Mutations in a minibinder against a Macrostomum lignano EF-hand domain-containing protein

The target was an EF-hand domain-containing protein from Macrostomum lignano.

Target sequence: MGKSSSKLSSKESRFLMEVYSLTDEQLDEVYRDFRARAGKKNYLDFEDFRALYSGSRFEHDVSDQLAVFRALADSERLTLAGYVRLCQLSQSAGSGPDPERLRVLFSVMDEDQSGTISEDEFCRFLANFVDDETTMQNFFARADEDKSKLIYFHEFAKFCRKHRRAFRLMCAYVFPQVR

Starting binder sequence: MKVKLKNFKDVKNAYKEAKKALKKLRKKPSKKEKKEVLKALDHMIRLLSVKLIEGKKEVDELYFKVMKLAIKVEAV

Co-folded model of the target and the binder:
């Protein structure tokens, strides 16, 4: 990304519009919002990113916000491309759990980046928006189909596809309101 | 449970009934009753999602309460 203080390059504009199916007006709105938040920088740092959760109905664990940030940022800098991507992820999931949202959710839950989600990680994450242990334990048991006490990505994806309501609530918690 | 949901008060009342239904389902699980309760909760979510545009705190609060209740029922 360039450090231009004024305008997007034509090449970058075309790329973002094609990849994310944006009109000129939509991209311009996102760009103006990005510039307002970034100030003189061409990126958002983590502090700028956390401000996106201002007014959220959820009280977030800072570690969850950091995990989302790192999934989208490049070298601790959320560029315009990353911000456009975030805006897309923050919209309602359409026909079902897409791979990108699933990967971000999985990454947030897999705190130690071991490649699996432990029972403790799963329940800690759900506790942010589920208020009873029975629900959390039942969902873990359903997700952990091979009873290994670890949820692999394919098991997580299958769980989310089967439990769309849980998937939607997870997304509502994880992704900020950028509209 | 079949609920006519014409306004916000109807949705609030339906939410209270769904909470009672969850307690009953936890004591005596029933796939038929679970499906009916989830259908009602999904209906409430659809109606409330339309009203979220109004930006009212009461609507937003009930919307998330209904979403949370739905996953509890689904987990039975």
């Amino acid at each position: 990304m360039g450090k231009s203080s004024s305008k997007l390059s034509s090449k970058e504009s075309r790329f973002l519009m094609e990849v994310y199916s944006l009109t000129d007006e939509q991209l311009d709105e996102v760009y103006r919002d990005f510039r307002a938040r970034a100030g003189k920088k061409n990126y958002l740092d983590f502090e700028d990113f956390r401000a996106l959760y201002s007014g959220s109905r959820f009280e977030h664990d800072v570690s969850d916000q950091l995990a989302v940030f790192r999934a989208l940022a490049d070298s601790e800098r959320l560029t315009l491309a990353g911000y456009v991507r975030l805006c897309q992820l923050s919209q309602s999931a359409g026909s079902g759990p897409d791979p990108e949202r699933l990967r971000v959710l999985f990454s947030v839950m897999d705190e130690d980046q071991s490649g699996t989600i432990s029972e403790d990680e799963f329940c800690r994450f759900l506790a942010n928006f589920v208020d009873d242990e029975t629900t959390m334990q039942n969902f873990f048991a359903r997700a952990d189909e091979d009873k290994s006490k670890l949820i692999y990505f394919h098991e997580f994806a299958k769980f989310c596809r089967k439990h769309r309501r849980a998937f939607r609530l997870m997304c509502a918690y994880v992704f900020p309101q950028v509209r | 449970m079949k609920v006519k949901l014409k306004n916000f008060k109807d949705v609030k009342n339906a939410y209270k009934e769904a909470k009672k239904a969850l307690k009953k389902l936890r004591k005596k699980p029933s796939k038929k009753e679970k499906k009916e309760v989830l259908k009602a909760l999904d209906h409430m979510i659809r109606l409330l999602s339309v009203k979220l545009i109004e930006g009212k705190k009461e609507v937003d609060e009930l919307y998330f309460k209904v979403m949370k209740l739905a996953i509890k029922v689904e987990a039975v």

All structures and effects reported here were computed, and none was measured.

The main finding for the first design, which changed binder aspartate 42 to leucine, glutamate 61 to aspartate, phenylalanine 64 to tryptophan and glutamate 74 to isoleucine, was a much weaker predicted interaction. No reliable complex emerged. Asp42 and Glu74 had both formed salt bridges with target Arg165, which hydrophobic replacements could not supply.

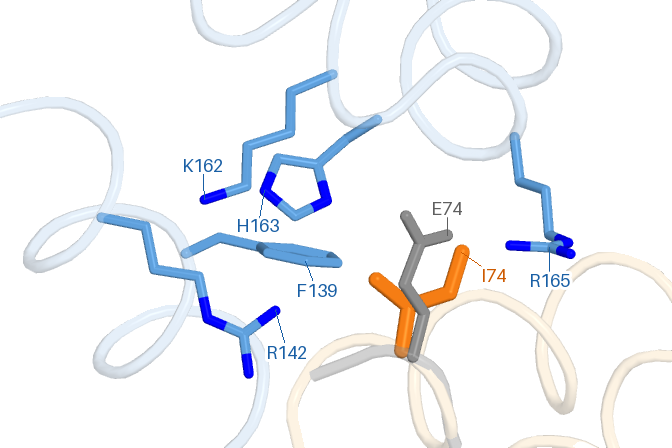
Glutamate 74 to isoleucine, overlaid on the starting pose near target Arg142, His163 and Arg165, with the old side chain gray, the new one orange and target residues blue. In every panel, a dashed line is a polar contact in that particular model; a bond that most other predictions lack is treated as absent in the text.

Versus the incumbent, still the starting binder, phenylalanine 64 to methionine with lysine 72 to serine was predicted to bind worse. Met64 kept contact with target Arg57 and Phe58 but lost Leu169. Ser72 gave up a salt bridge to target Asp131 and only grazed Asp132 and Thr135. Either loss could have contributed.

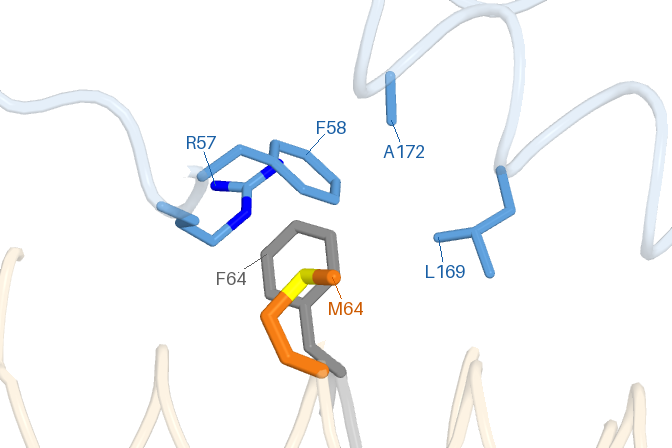
Phenylalanine 64 to methionine, with target Arg57, Phe58 and Leu169.

The model suggested that alanine 70 to valine with glutamate 74 to proline left affinity far lower. The binder could not be placed reliably. Proline lacked the carboxylate that had paired with target Arg165, and may also have distorted the end of the binder's third helix.

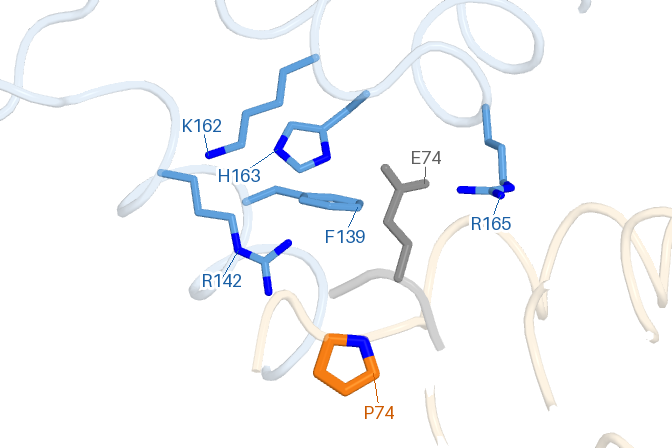
Glutamate 74 to proline, overlaid on the incumbent's pose near target Arg142, His163 and Arg165.

Leucine 38 to phenylalanine, phenylalanine 64 to leucine, isoleucine 71 to valine and glutamate 74 to arginine, when placed in the incumbent, shifted predicted binding very unfavorably. The docking was uncertain, but Arg74 would have brought positive charge beside target Arg165, making repulsion plausible.

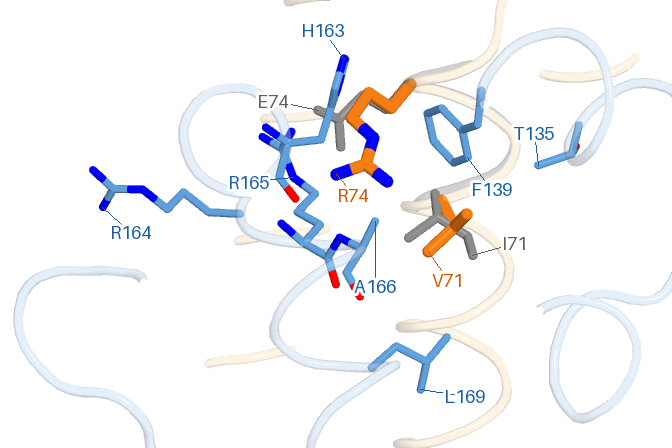
Glutamate 74 to arginine and isoleucine 71 to valine, overlaid on the incumbent's pose near target Phe139, Arg165 and Leu169.

The notable effect of lysine 34 to arginine with aspartate 42 to threonine was a greatly weakened predicted interaction. Arg34 preserved the like-charge pairing with target Arg142, while Thr42 replaced the salt bridge to target Arg165 with a hydrogen bond. Binder Leu38 also lost its contact with Arg165, and binder Val76 its backbone hydrogen bond to Arg142.

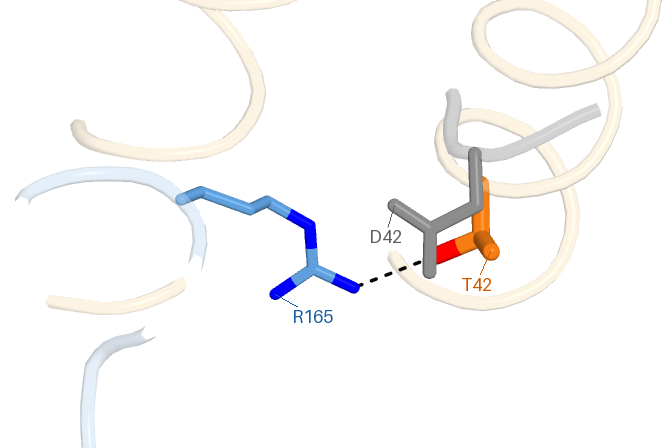
Aspartate 42 to threonine, with target Arg165.

Against the incumbent, glutamate 74 to threonine with alanine 75 to serine was expected to bind far worse. No dependable pose was found. Threonine was short and uncharged for a position that had reached target His163 and Arg165, and serine added polarity where Ala75 had rested against target Thr135 and Phe139.

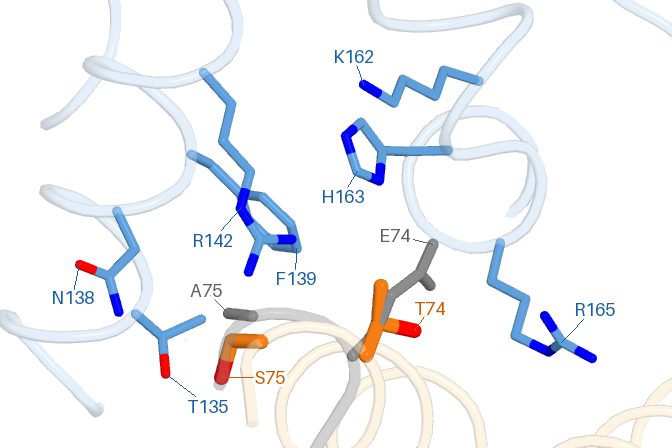
Glutamate 74 to threonine and alanine 75 to serine, with target Thr135, Phe139, His163 and Arg165.

The model indicated that tyrosine 63 to lysine, phenylalanine 64 to tryptophan, valine 66 to threonine and isoleucine 71 to alanine left affinity higher, and this design became the incumbent. The larger ring of Trp64 retained target Arg57, Phe58 and Leu169 and also reached Phe129. Ala71 kept target Phe139 but gave up Arg165, Ala166 and Leu169. Positions 63 and 66 made no lasting target contact before or after.

Elsewhere, binder Asp42 gained a salt bridge to target Arg168, while binder Lys68 and Ala70 settled against target Leu169 and Arg165, respectively. Binder Asp60 lost its packing with target Arg57, and Glu74 its hydrogen bond to target His163. A larger residue at 64 and a smaller one at 71 may have reseated the helix, although neither was tested alone.

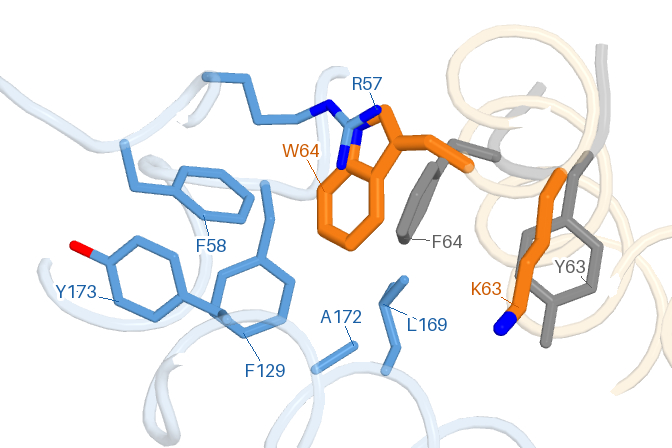
Phenylalanine 64 to tryptophan and tyrosine 63 to lysine, with target Arg57, Phe58, Phe129 and Leu169.

Arginine 26 to lysine, tryptophan 64 to aspartate, alanine 75 to lysine and valine 76 to isoleucine, introduced into the new incumbent, shifted computed binding sharply downward. No credible complex formed. Asp64 would have put a charge in a largely hydrophobic patch, and Lys75 a long cation near target Phe139 and Arg142.

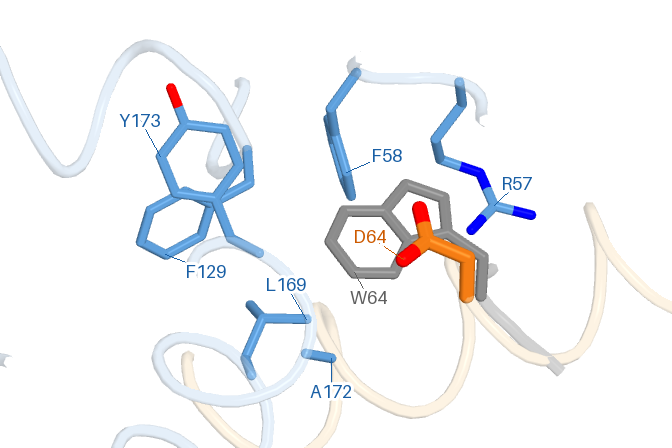
Tryptophan 64 to aspartate, overlaid on the incumbent's pose near target Phe58, Phe129 and Leu169.

The key result for isoleucine 45 to tryptophan, alanine 70 to histidine, glutamate 74 to tyrosine and valine 76 to tyrosine was a much weaker predicted interaction. The pose was unreliable. In the incumbent, Glu74 had hydrogen-bonded to the backbone of target Arg164, Arg165 and Ala166, a site probably ill-suited to a neutral ring. His70 may also have crowded Arg165.

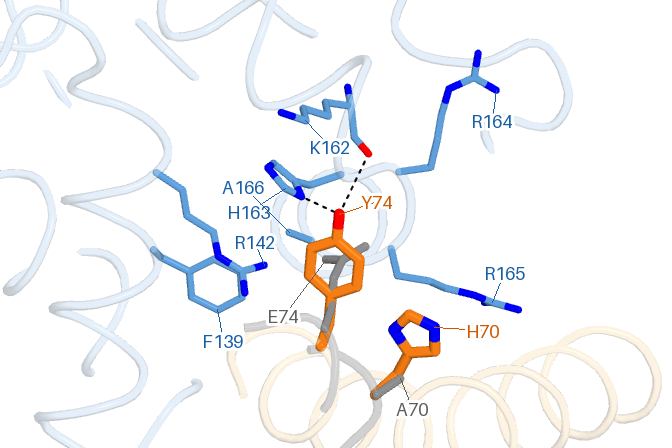
Glutamate 74 to tyrosine and alanine 70 to histidine, with target Arg164, Arg165 and Ala166.

Relative to the incumbent, lysine 34 to aspartate, leucine 38 to aspartate, methionine 67 to tyrosine and valine 76 to aspartate were predicted to bind far worse. Despite adding acids near target Arg142 and Arg165, the design had no settled placement. Losing the nonpolar contacts of Leu38 with target Arg165, or of flexible Met67 with target Arg168 and Leu169, may have outweighed any attraction.

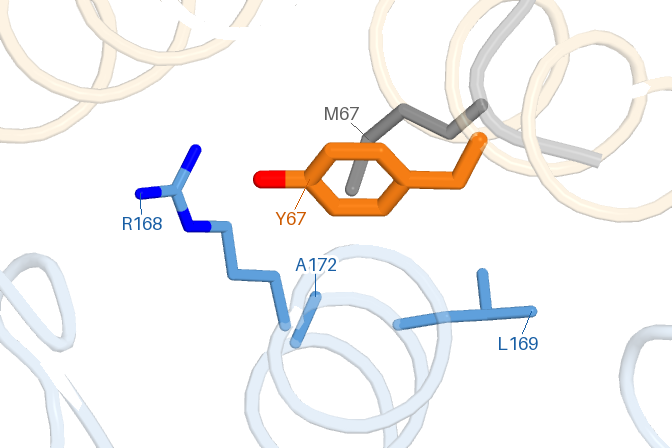
Methionine 67 to tyrosine, with target Arg168, Leu169 and Ala172.

The calculations suggested that aspartate 42 to glutamate with glutamate 74 to tryptophan left affinity far lower. No trustworthy pose resulted. Since position 42 kept its charge, the loss of the Glu74 bonds around target Arg165 seemed the likelier cause.

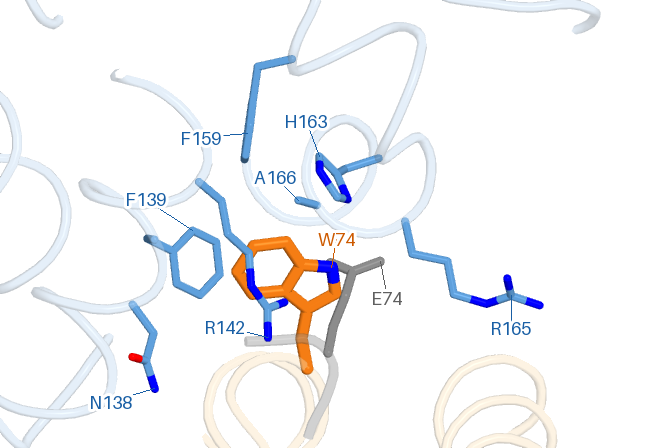
Glutamate 74 to tryptophan, with target Phe139, His163 and Arg165.

Leucine 47 to phenylalanine and isoleucine 53 to lysine, when placed in the incumbent, shifted predicted binding favorably, and both were carried forward. Position 47, in the second helix, and position 53, in a loop, made no persistent target contact before or after, so their contacts did not explain the gain.

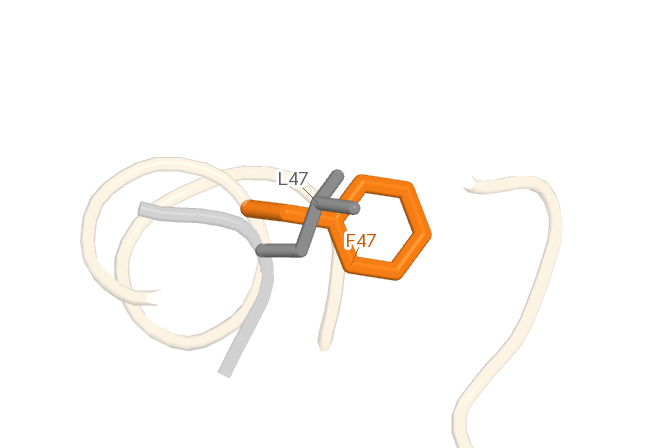
Leucine 47 to phenylalanine, with no target residue near enough to be drawn.

The main effect of isoleucine 45 to aspartate, glutamate 61 to glutamine, methionine 67 to isoleucine and valine 76 to aspartate was a greatly weakened predicted interaction. Asp45 turned a glancing contact with target Arg168 into a salt bridge, Gln61 still only brushed target Arg57, and Ile67 retained target Arg168 and Leu169. Asp76 traded a backbone hydrogen bond with target Arg142 for a hydrogen bond to Asn138. Binder Ala71 and Ala75 lost target Phe139 and Thr135, respectively, suggesting that the helix end had loosened.

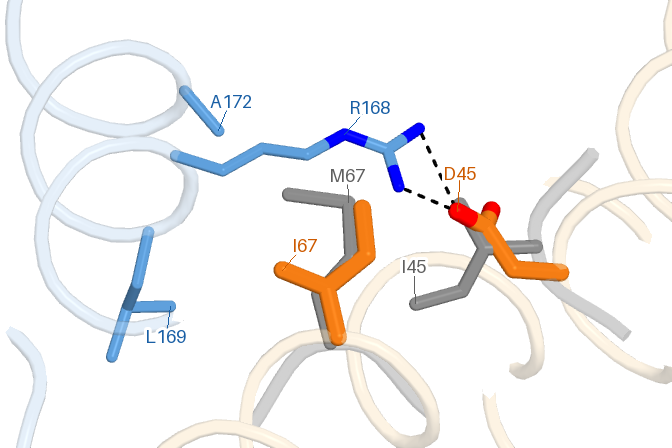
Methionine 67 to isoleucine and isoleucine 45 to aspartate, with target Arg168 and Leu169.

Versus the incumbent, aspartate 42 to serine with lysine 68 to arginine was modelled to bind far worse. The complex was poorly defined. Serine could not reproduce the salt bridges to target Arg165 and Arg168, and Arg68 may have fitted less well against target Leu169.

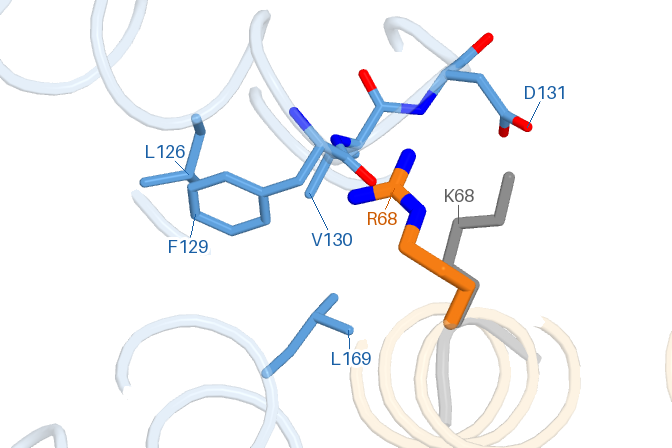
Lysine 68 to arginine, overlaid on the incumbent's pose near target Phe129, Asp131 and Leu169.

The model suggested that leucine 38 to isoleucine, aspartate 42 to phenylalanine, glutamate 61 to alanine and alanine 70 to serine left affinity much lower. No reliable arrangement emerged. Leu38, Asp42 and Ala70 had all contacted target Arg165, so both the packing and the charge pairing around it were probably disturbed.

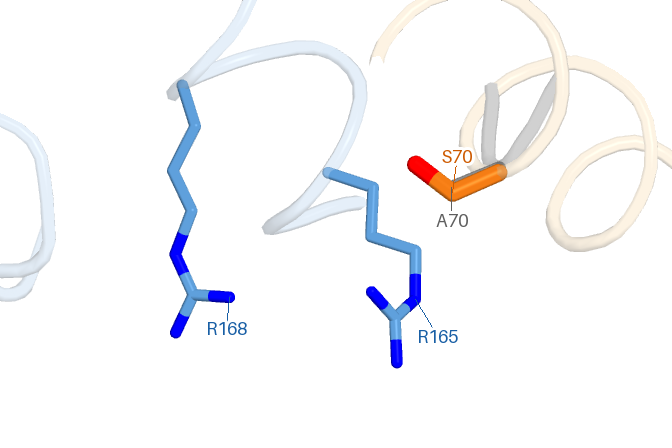
Alanine 70 to serine, with target Arg165 and Arg168.

Isoleucine 45 to phenylalanine and glutamate 74 to lysine, added to the incumbent, shifted predicted binding very unfavorably. The pose was indeterminate. Ile45 had only skimmed target Arg168, so charge reversal at position 74, beside target Arg165, was the more plausible cause.

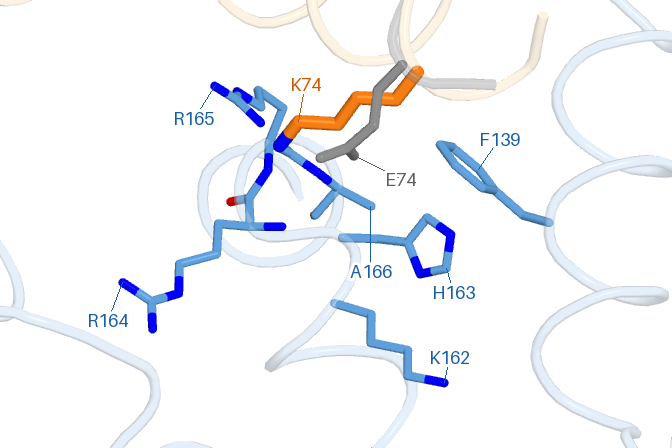
Glutamate 74 to lysine, overlaid on the incumbent's pose near target Arg164, Arg165 and Ala166.

The central result for arginine 26 to glutamate, aspartate 42 to tryptophan, tryptophan 64 to isoleucine and lysine 72 to asparagine was a far weaker predicted interaction. The binder found no convincing position. The mutations removed the charges paired with target Asp132, Arg165, Arg168 and Asp131, along with the ring that had spanned target Arg57, Phe58, Phe129, Leu169 and Ala172.

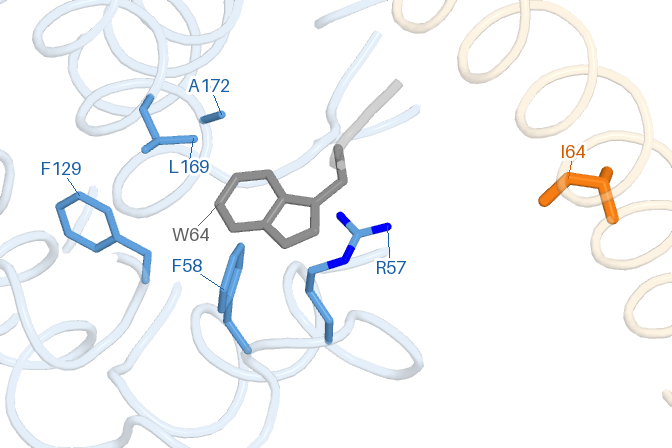
Tryptophan 64 to isoleucine, overlaid on the incumbent's pose near target Phe58, Phe129 and Leu169.

The best design overall carried Phe47, Lys53, Lys63, Trp64, Thr66 and Ala71. It was predicted to bind far better than the starting binder, through a confidently modelled interface.

Final binder sequence: MKVKLKNFKDVKNAYKEAKKALKKLRKKPSKKEKKEVLKALDHMIRFLSVKLKEGKKEVDELKWKTMKLAAKVEAV

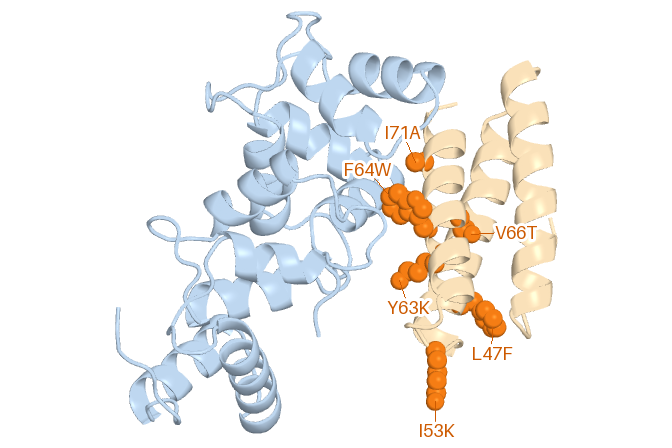
The final complex, with the target pale blue, the binder pale orange and side chains that differ from the start as orange spheres.

Because mutations were always combined, individual preferences remained inferences. The predictions favored acidic binder residues facing target Arg165: glutamate at 74, which also bonded to the adjoining target backbone, and aspartate at 42, which also paired with target Arg168. Every design replacing either fared far worse. They favored a large aromatic at binder position 64 against target Phe58, Phe129 and Leu169, though tryptophan did not rescue a design lacking both acids.

Around these anchors, the favored binder had nonpolar Leu38 and Met67, small alanines at 70, 71 and 75, and a terminal backbone hydrogen-bonded to target Arg142. Its Arg26 and Lys72 paired with target Asp132 and Asp131, and its Asp60 with target Arg57. The predictions argued against neutral or positive residues at 42 and 74, smaller or charged residues at 64, and extra acids gained at the expense of nonpolar packing.